A lone glutamate was the only acidic residue in a site otherwise made of lysines, uncharged polar residues and hydrophobic side chains. The site lay on a DUF559 domain-containing protein from a Hyphomonadaceae bacterium, and the binder was a nanobody (VHH) of 115 residues. All structures and outcomes described here were computed, and none was observed in an experiment.

Target sequence: MRNAKTQKFARSLRNSPTKAETILWKILRNLNIEKVKFRRQHPIPPYITDFAALEIKLIIEVDGATHSTEAELMYDQARTNFLVEKGFEIIRVWNDDIYKNLSGVLEYLASRISELKQTNKQTH

Starting nanobody: QVQLQESGGGLVQAGGSLRLSCAASGSISSDGIMTWYRQAPGKQREWVATMITERYKTYASSVEGRFTLSRDNAKNTVYLQMNSLKPEDTAVYYCNLVDDGDDYWGQGTQVTVSS

Computed backbone of the complex, before any changes:
Amino acid sequence: MRNAKTQKFARSLRNSPTKAETILWKILRNLNIEKVKFRRQHPIPPYITDFAALEIKLIIEVDGATHSTEAELMYDQARTNFLVEKGFEIIRVWNDDIYKNLSGVLEYLASRISELKQTNKQTH
Amino acid sequence: QVQLQESGGGLVQAGGSLRLSCAASGSISSDGIMTWYRQAPGKQREWVATMITERYKTYASSVEGRFTLSRDNAKNTVYLQMNSLKPEDTAVYYCNLVDDGDDYWGQGTQVTVSS
């Protein structure tokens, strides 16, 4: 059965985090890689992002494994296009990876944060 | 269910050292994330250090260079070696494990650093 709204769309309307988002936030707020700060549920109007590091223009989105309607896919595409046009990179992380491979998720994020920090230094 | 037990706390003079242990009942998977927090009286709980993997360890600025994380997989134990201790390091130290979607806490161990 398909939900008329994606998990991301539903979260933006509900203004509350999932269990996986809560787990990831506890660690992201204290990760202290390259002194990059994350903000939770950060608005980039008209959208609300799961986690944003504005200094390096990185967005992290936590996704569930669900089937999406055509409307939900169009909403996600429009949202992605808007954020990319604003200069953000988006990394999507699955709920199951947070539950079952959290160290792998965090190693990947740490590596990407370091790379984006270095790229940011070079372009300035 | 995983149970965590901190040990190694005590009273030490400034400049001294202590080694805290966090032992987990059952298997600590390679995917489990171990974090140390501390809480001084009347203050909010403060992040101290996180072992993401043996290769990736992060520390709060206030302890970097003085505190070191290590792991003994045979004993399911993560250690916090605390060197050059200062009175402001006085707190109850808690370990936290996030494993398989669940969040576990120990009971805490007291560290007191006298001047």

Residues were numbered sequentially along each chain, without an antibody numbering scheme. In the starting model, CDR1 and CDR2 lay against the target helix running from Leu102 to Ala110, CDR3 reached the target's Lys19, Lys26 and Tyr99, and the binder's framework Trp47 rested on the target's Asn30 and Asn32. Each design was compared with the template, meaning the best sequence up to that point.

## Design 1: positions 31, 33 and 98

The binder's aspartate 31 was mutated to histidine, isoleucine 33 to asparagine and valine 98 to tryptophan. In CDR1, the aspartate had touched the target's Asn101 and hydrogen-bonded to Ser103, while the isoleucine lay against Ile27, Leu102, Ser103 and Leu106. The CDR3 valine also met Leu102.

The design came out far behind in the prediction, with no reliable placement on the target. A polar group in a hydrophobic patch and a bulky ring beside it were both plausible causes, but the mutations could not be separated.

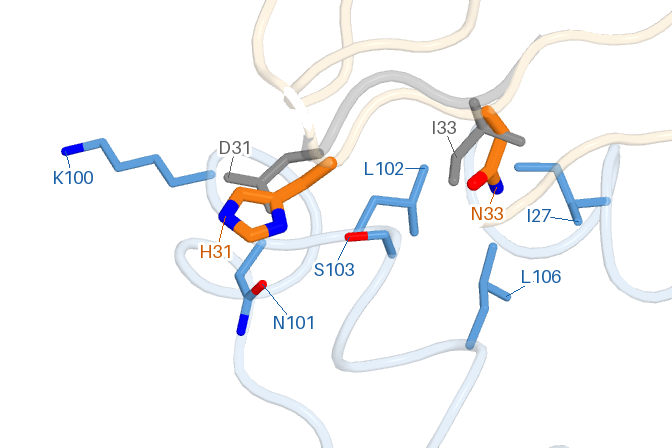
Aspartate 31 to histidine and isoleucine 33 to asparagine, laid onto the template's pose near the target's Asn101, Leu102 and Leu106, with old side chains gray, new ones orange and target residues blue. Throughout, dashed lines are the polar contacts of just the one model drawn; the description keeps to bonds found in a majority of the models.

## Design 2: positions 56, 101 and 103

Tyrosine 56 in CDR2 was changed to arginine, and in CDR3 glycine 101 to tyrosine and aspartate 103 to serine. Tyr56 had covered the target's Glu107 and Ala110. The glycine backbone had hydrogen-bonded to the target's Lys19 and Tyr99, and the aspartate had formed a salt bridge with Lys26.

The modelled interface deteriorated sharply, leaving no dependable pose. Serine could not have supplied the lost charge, and tyrosine may have strained a loop shaped around glycine.

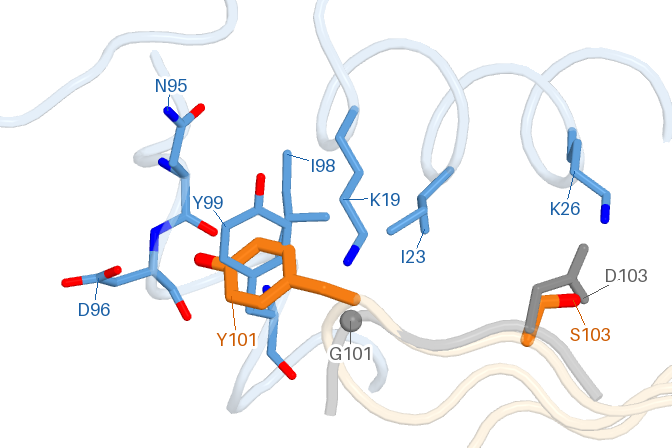
Glycine 101 to tyrosine and aspartate 103 to serine, laid onto the template's pose beside the target's Lys19, Lys26 and Tyr99.

## Design 3: positions 31, 53 and 101

This design combined aspartate 31 to leucine, threonine 53 to arginine and glycine 101 to valine. The old residues had hydrogen-bonded, respectively, to the target's Ser103, to Glu107, and to Lys19 and Tyr99.

It fell far behind the template, and its position on the target was uncertain. Arginine might have paired with Glu107, but any such benefit was outweighed, perhaps by the loss of a polar group at 31 or of backbone freedom at 101.

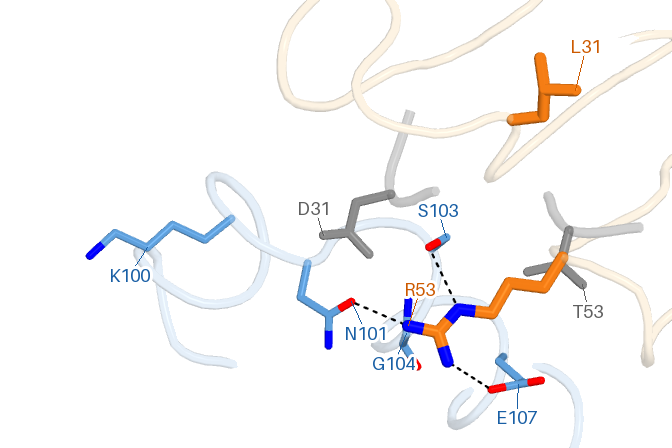
Threonine 53 to arginine and aspartate 31 to leucine, with the target's Asn101, Ser103 and Glu107.

## Design 4: position 103

The only mutation was aspartate 103 to tryptophan, at the CDR3 residue that paired with the target's Lys26.

A large deterioration followed, and no trustworthy pose was found. Here the effect belonged to one position, and it suggested that Lys26 needed an acidic partner, that the space could not take an indole ring, or both.

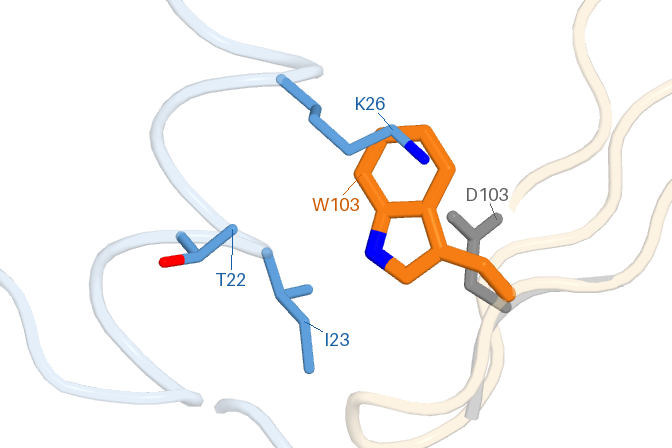
Aspartate 103 to tryptophan, laid onto the template's pose near the target's Thr22, Ile23 and Lys26.

## Design 5: position 31

Aspartate 31 to serine altered the CDR1 residue that touched the target's Asn101 and hydrogen-bonded to Ser103.

The design came out ahead in the prediction and became the template. Ser31 still touched Asn101, hydrogen-bonded to the backbone of the target's Lys100, and made a main-chain hydrogen bond with Ser103. The binder's Asp100 also gained a salt bridge to Lys100. A small hydroxyl probably fitted against the target backbone more easily than a carboxylate, which is costly to strip of water.

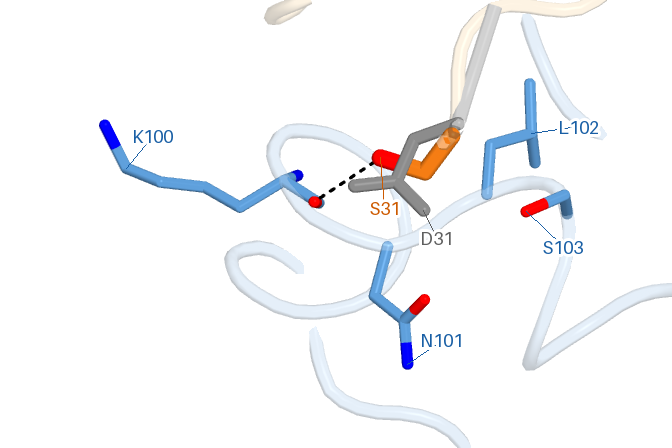
Aspartate 31 to serine, beside the target's Lys100, Asn101, Leu102 and Ser103.

## Design 6: positions 53, 56 and 103

Threonine 53 was mutated to asparagine, tyrosine 56 to leucine and aspartate 103 to glutamate. The threonine had touched and hydrogen-bonded to the target's Glu107, the tyrosine had lain on Glu107 and Ala110, and the aspartate had paired with Lys26.

The modelled interface improved greatly, and all three mutations entered the template. Asn53 kept the bond to Glu107, Leu56 rested on Ala110, and Glu103 lay along Lys26 while preserving the salt bridge. Glutamate's extra methylene may have given it a better reach, and leucine may have suited the small alanine, though no mutation could be credited individually. The gain came despite lost hydrogen bonds from the binder's Ser31, Asn96 and Gly101 to the target's Ser103, Lys26 and Tyr99, respectively.

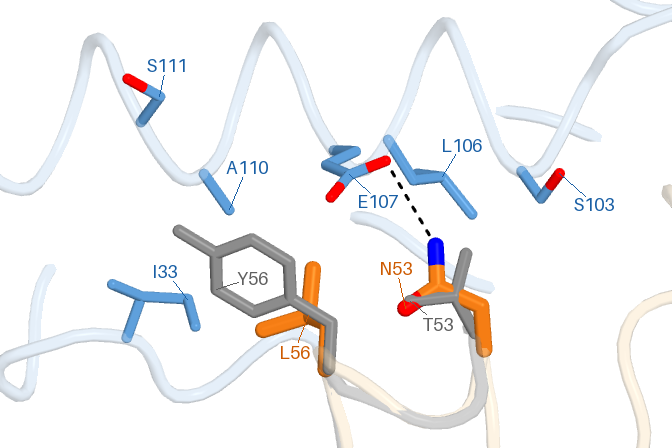
Tyrosine 56 to leucine and threonine 53 to asparagine, with the target's Leu106, Glu107 and Ala110.

## Design 7: positions 31 and 52

Serine 31 to glycine was paired with isoleucine 52 to proline. The serine had touched the target's Asn101, and the CDR2 isoleucine had sat against Ser103 and Leu106.

The prediction put this design far behind and gave it no settled pose. Proline may have distorted CDR2, or glycine may have loosened CDR1.

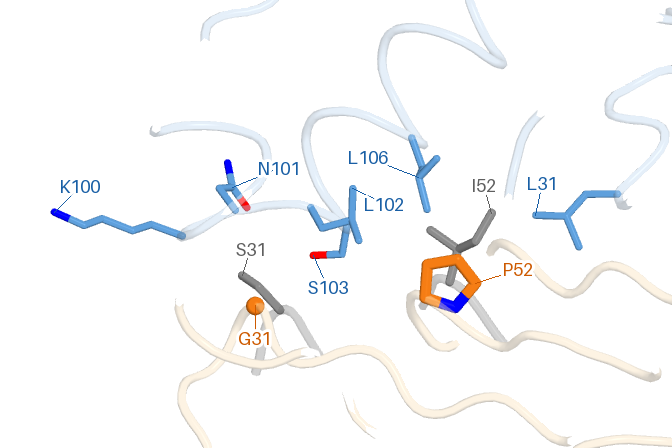
Serine 31 to glycine and isoleucine 52 to proline, near the target's Asn101, Ser103 and Leu106.

## Design 8: positions 31 and 103

Serine 31, next to the target's Asn101, was changed to arginine. Glutamate 103, which lay along the target's Lys26 and paired with its charge, was changed to methionine.

Again the interface deteriorated severely, and the nanobody could not be placed with confidence. Methionine offered length without charge, while arginine brought bulk and a positive charge near the target's Lys100. Either could have been responsible.

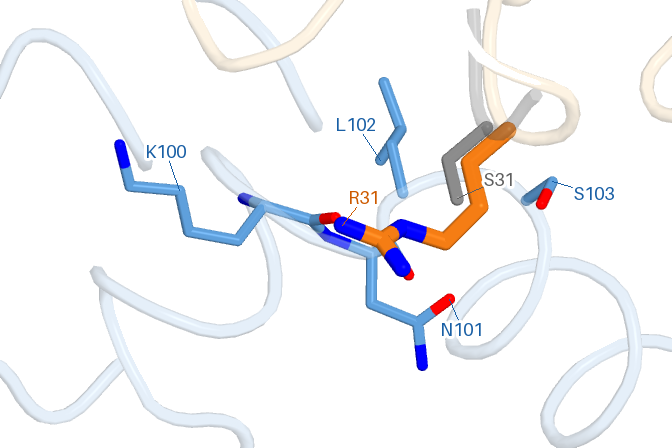
Serine 31 to arginine, laid onto the template's pose by the target's Lys100, Asn101 and Ser103.

## Design 9: positions 100 and 102

In CDR3, aspartate 100 was mutated to asparagine and aspartate 102 to glycine. Asp100 had made a main-chain hydrogen bond with the target's Tyr99 and a salt bridge with Lys100, while Asp102 had paired with Lys19.

This design came out behind. The binder's Asn100 only grazed Tyr99 and Lys100, and Gly102 had no lasting contact. Gly101 also lost its bond to the target's Lys19, and Ser31 its contact with Asn101. Removing both charges while adding flexibility may have loosened the loop.

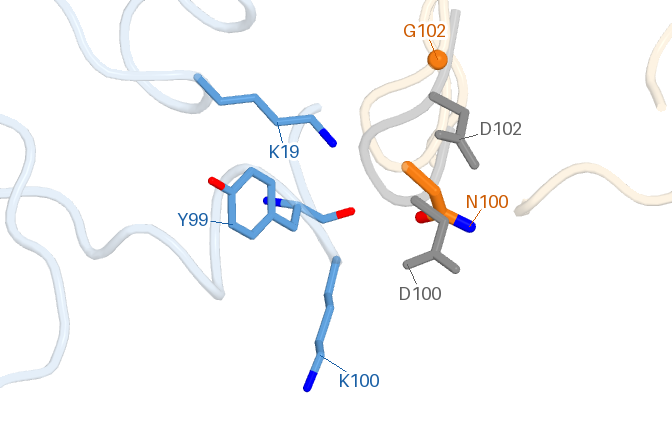
Aspartate 100 to asparagine and aspartate 102 to glycine, with the target's Lys19, Tyr99 and Lys100.

## Design 10: position 52

Isoleucine 52 to valine shortened the CDR2 side chain that lay against the target's Ser103 and Leu106.

The prediction was essentially unchanged, so the template stood. Valine kept both contacts, and the binder's Leu56 now reached Leu106 and Glu107. The extra carbon of isoleucine appeared dispensable.

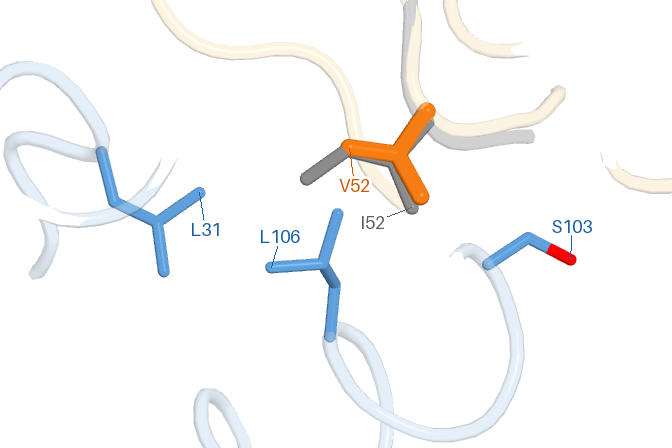
Isoleucine 52 to valine, beside the target's Leu31, Ser103 and Leu106.

## Design 11: positions 31 and 101

Serine 31 to glycine was tried with glycine 101 to proline. The serine had touched the target's Asn101, and the glycine backbone had hydrogen-bonded to Lys19.

The result lay far behind the template and lacked a credible pose. Proline restricts the backbone and may have upset the CDR3 turn, but glycine at 31 had also appeared in design 7 and could have contributed.

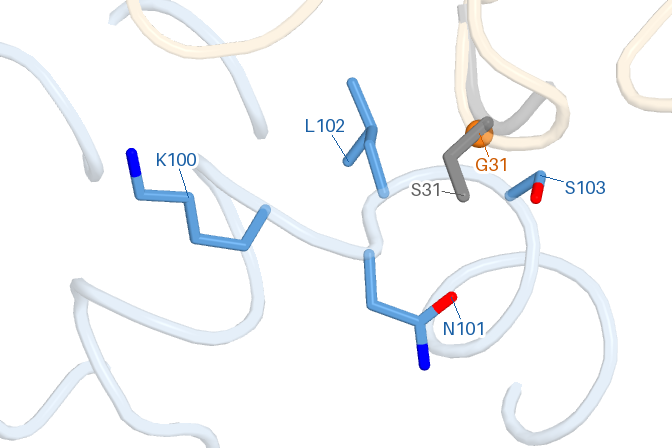
Serine 31 to glycine, laid onto the template's pose near the target's Lys100, Asn101 and Ser103.

## Design 12: positions 53 and 98

Asparagine 53, hydrogen-bonded to the target's Glu107, was mutated to serine. It was accompanied by valine 98 to isoleucine, at a CDR3 position touching the target's Leu102.

The modelled interface improved, and both mutations were carried forward. Ser53 and Ile98 kept their predecessors' partners, and the binder's Leu56 gained contact with Glu107. Isoleucine may have filled the space by Leu102 more fully, or serine may have let CDR2 settle closer, but the contacts did not distinguish these explanations.

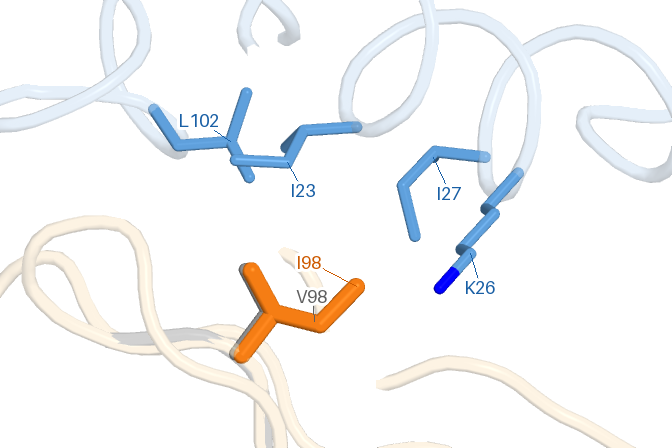
Valine 98 to isoleucine, among the target's Ile23, Lys26, Ile27 and Leu102.

## Design 13: position 31

The mutation was serine 31 to threonine. In the current template, the serine touched and hydrogen-bonded to the target's Asn101 and shared a main-chain bond with Ser103.

The two sequences came out about level, and serine was retained. Thr31 still touched Asn101, but its hydrogen bond went to the backbone of the target's Lys100. Either small hydroxyl residue seemed able to serve here.

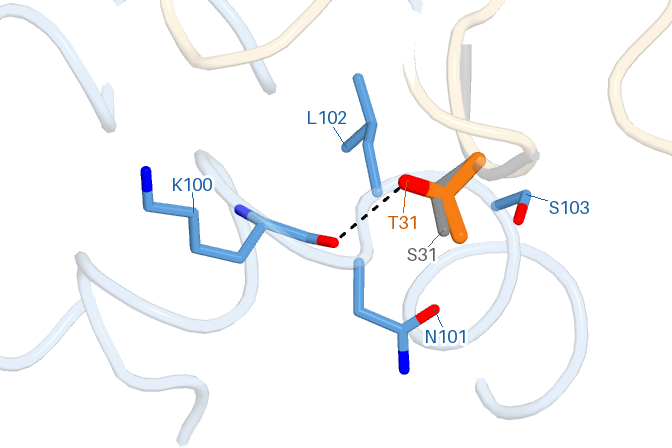
Serine 31 to threonine, with the target's Lys100, Asn101, Leu102 and Ser103.

## Design 14: position 100

Aspartate 100 to arginine reversed the charge of a CDR3 residue whose contact in this template was a main-chain hydrogen bond with the target's Tyr99.

The prediction hardly moved, and the mutation was not kept. Arg100 only brushed Tyr99, while the binder's Ile98 gained contact with the target's Lys26. The negative charge at 100 was apparently not essential on its own.

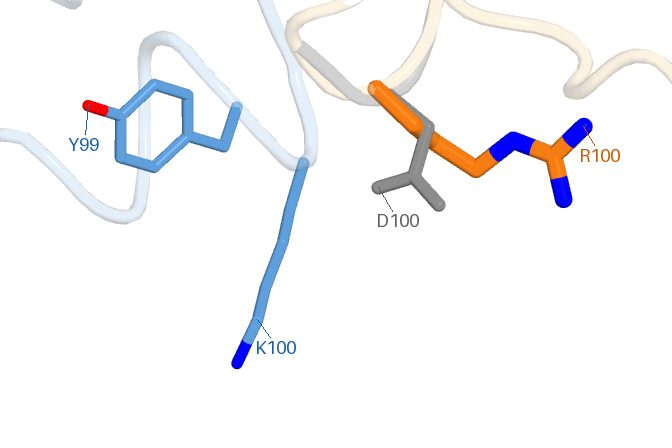
Aspartate 100 to arginine, next to the target's Tyr99 and Lys100.

## Design 15: position 33

The binder's isoleucine 33 was mutated to tryptophan. This CDR1 residue had nestled against the target's Leu102, Ser103 and Leu106.

The design came out far behind. The nanobody adopted a different pose, with Trp33 on the target's Met74, Tyr75 and Ala78. The ring was probably too large for the original patch, so greater hydrophobic area was no substitute for fit.

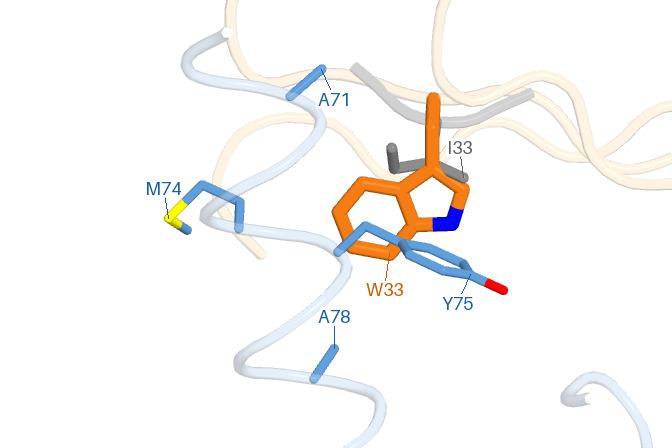
Isoleucine 33 to tryptophan, with the old binder laid onto the new pose beside the target's Met74, Tyr75 and Ala78.

## Design 16: positions 35, 100 and 103

Threonine 35 was changed to valine, aspartate 100 to isoleucine and glutamate 103 to aspartate. The CDR1 threonine had only skimmed the target's Ile27, Asp100 had bonded to the backbone of Tyr99, and Glu103 had both touched and paired with Lys26.

The modelled interface deteriorated. Val35 remained marginal, Ile100 leaned on Tyr99 without the hydrogen bond, and Asp103 kept only the salt bridge. The binder's Ile98 left the target's Leu102 for Lys26 and Ile27, the binder's Ile33 also reached Ile27, and Ser31 lost Asn101. This shift was consistent with a preference for glutamate at 103, without isolating it.

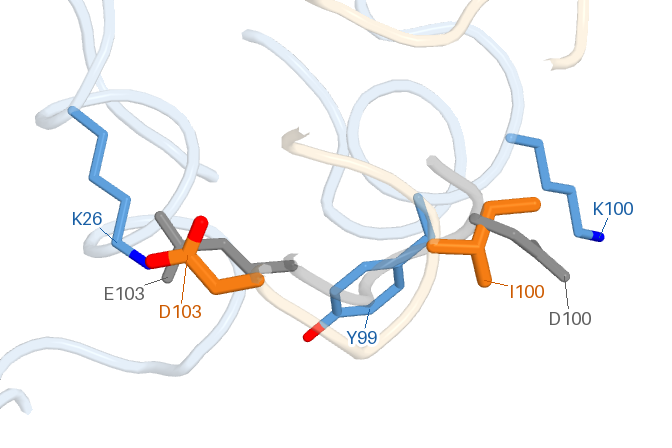
Aspartate 100 to isoleucine and glutamate 103 to aspartate, with the target's Lys26, Tyr99 and Lys100.

## Design 17: positions 52, 55 and 102

This design combined isoleucine 52 to valine, arginine 55 to leucine and aspartate 102 to glutamine. The isoleucine had touched the target's Ser103 and Leu106, the CDR2 arginine had formed a salt bridge with Glu107, and the aspartate by now only grazed Lys19.

It finished roughly even with the template, which was kept. Val52 preserved the contacts, Leu55 had no persistent partner, and Gln102 stayed at the fringe of Lys19. The lost salt bridge seemed to matter little, perhaps because the binder's Ser53 could still serve Glu107.

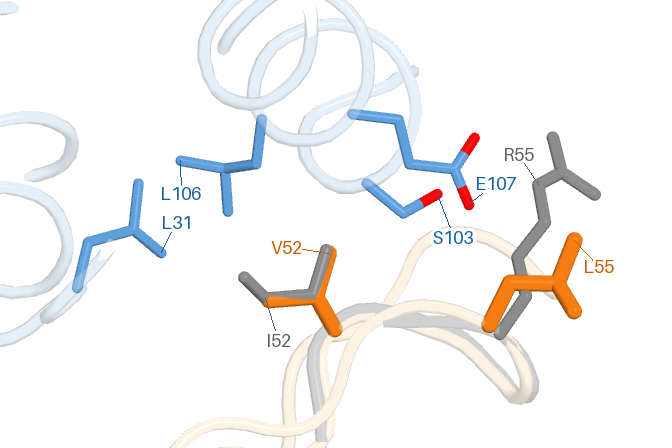
Isoleucine 52 to valine and arginine 55 to leucine, near the target's Ser103, Leu106 and Glu107.

## Design 18: position 59

Tyrosine 59 to threonine affected a CDR2 residue whose backbone hydrogen-bonded to the target's Asn32.

No appreciable change was predicted, and the template was left as it was. Thr59 made the same bond, as might be expected of a main-chain contact.

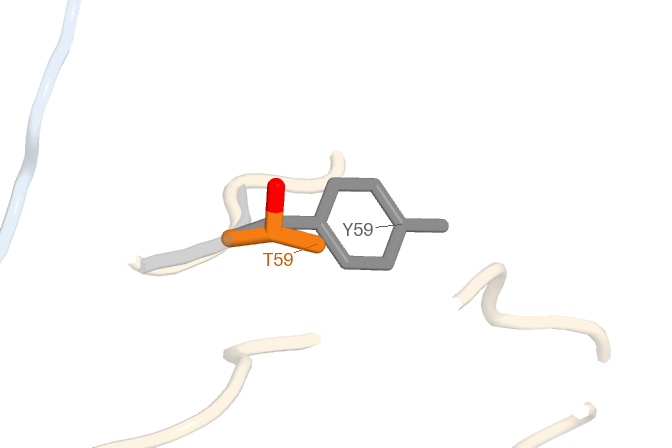
Tyrosine 59 to threonine, with no target residue close enough to be drawn.

## What the predictions favored

Design 12 was the best overall, with a confidently modelled interface that came out far ahead of the start. It carried aspartate 31 to serine, threonine 53 to serine, tyrosine 56 to leucine, valine 98 to isoleucine and aspartate 103 to glutamate.

Final nanobody: QVQLQESGGGLVQAGGSLRLSCAASGSISSSGIMTWYRQAPGKQREWVATMISERLKTYASSVEGRFTLSRDNAKNTVYLQMNSLKPEDTAVYYCNLIDDGDEYWGQGTQVTVSS

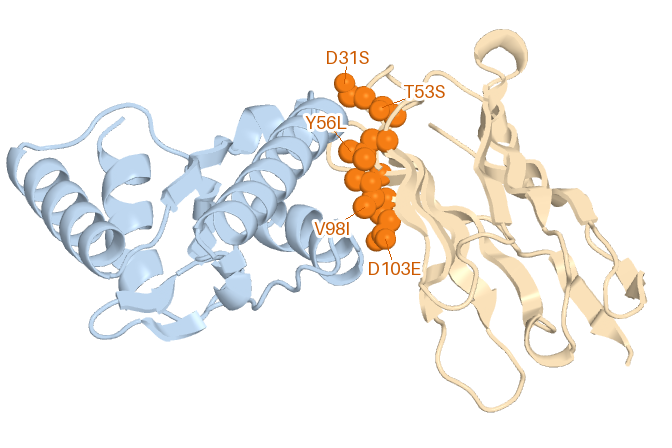
The final complex, with the target pale blue, the binder pale orange and side chains that differ from the start shown as orange spheres.

The predictions favored medium-sized aliphatic residues at binder positions 33, 52 and 98, facing the target's Leu102 and Leu106, and the best design added a leucine at 56 over Ala110. Around this core they favored serine or threonine at 31, a small hydrogen-bond donor at 53 for the target's Glu107, and an acid at 103, probably glutamate, for Lys26. The binder's Trp47 and Thr58, which met the target's Asn30 to Ile33, were never varied, whereas positions 55, 59, 100 and 102 each tolerated a substitution.

The clearest things to avoid were tryptophan at binder position 33 or 103, each strongly disfavored on its own. Evidence from combined mutations also argued, less firmly, against replacing Gly101, putting proline at 52, placing glycine or a large residue at 31, or neutralizing both Asp100 and Asp102.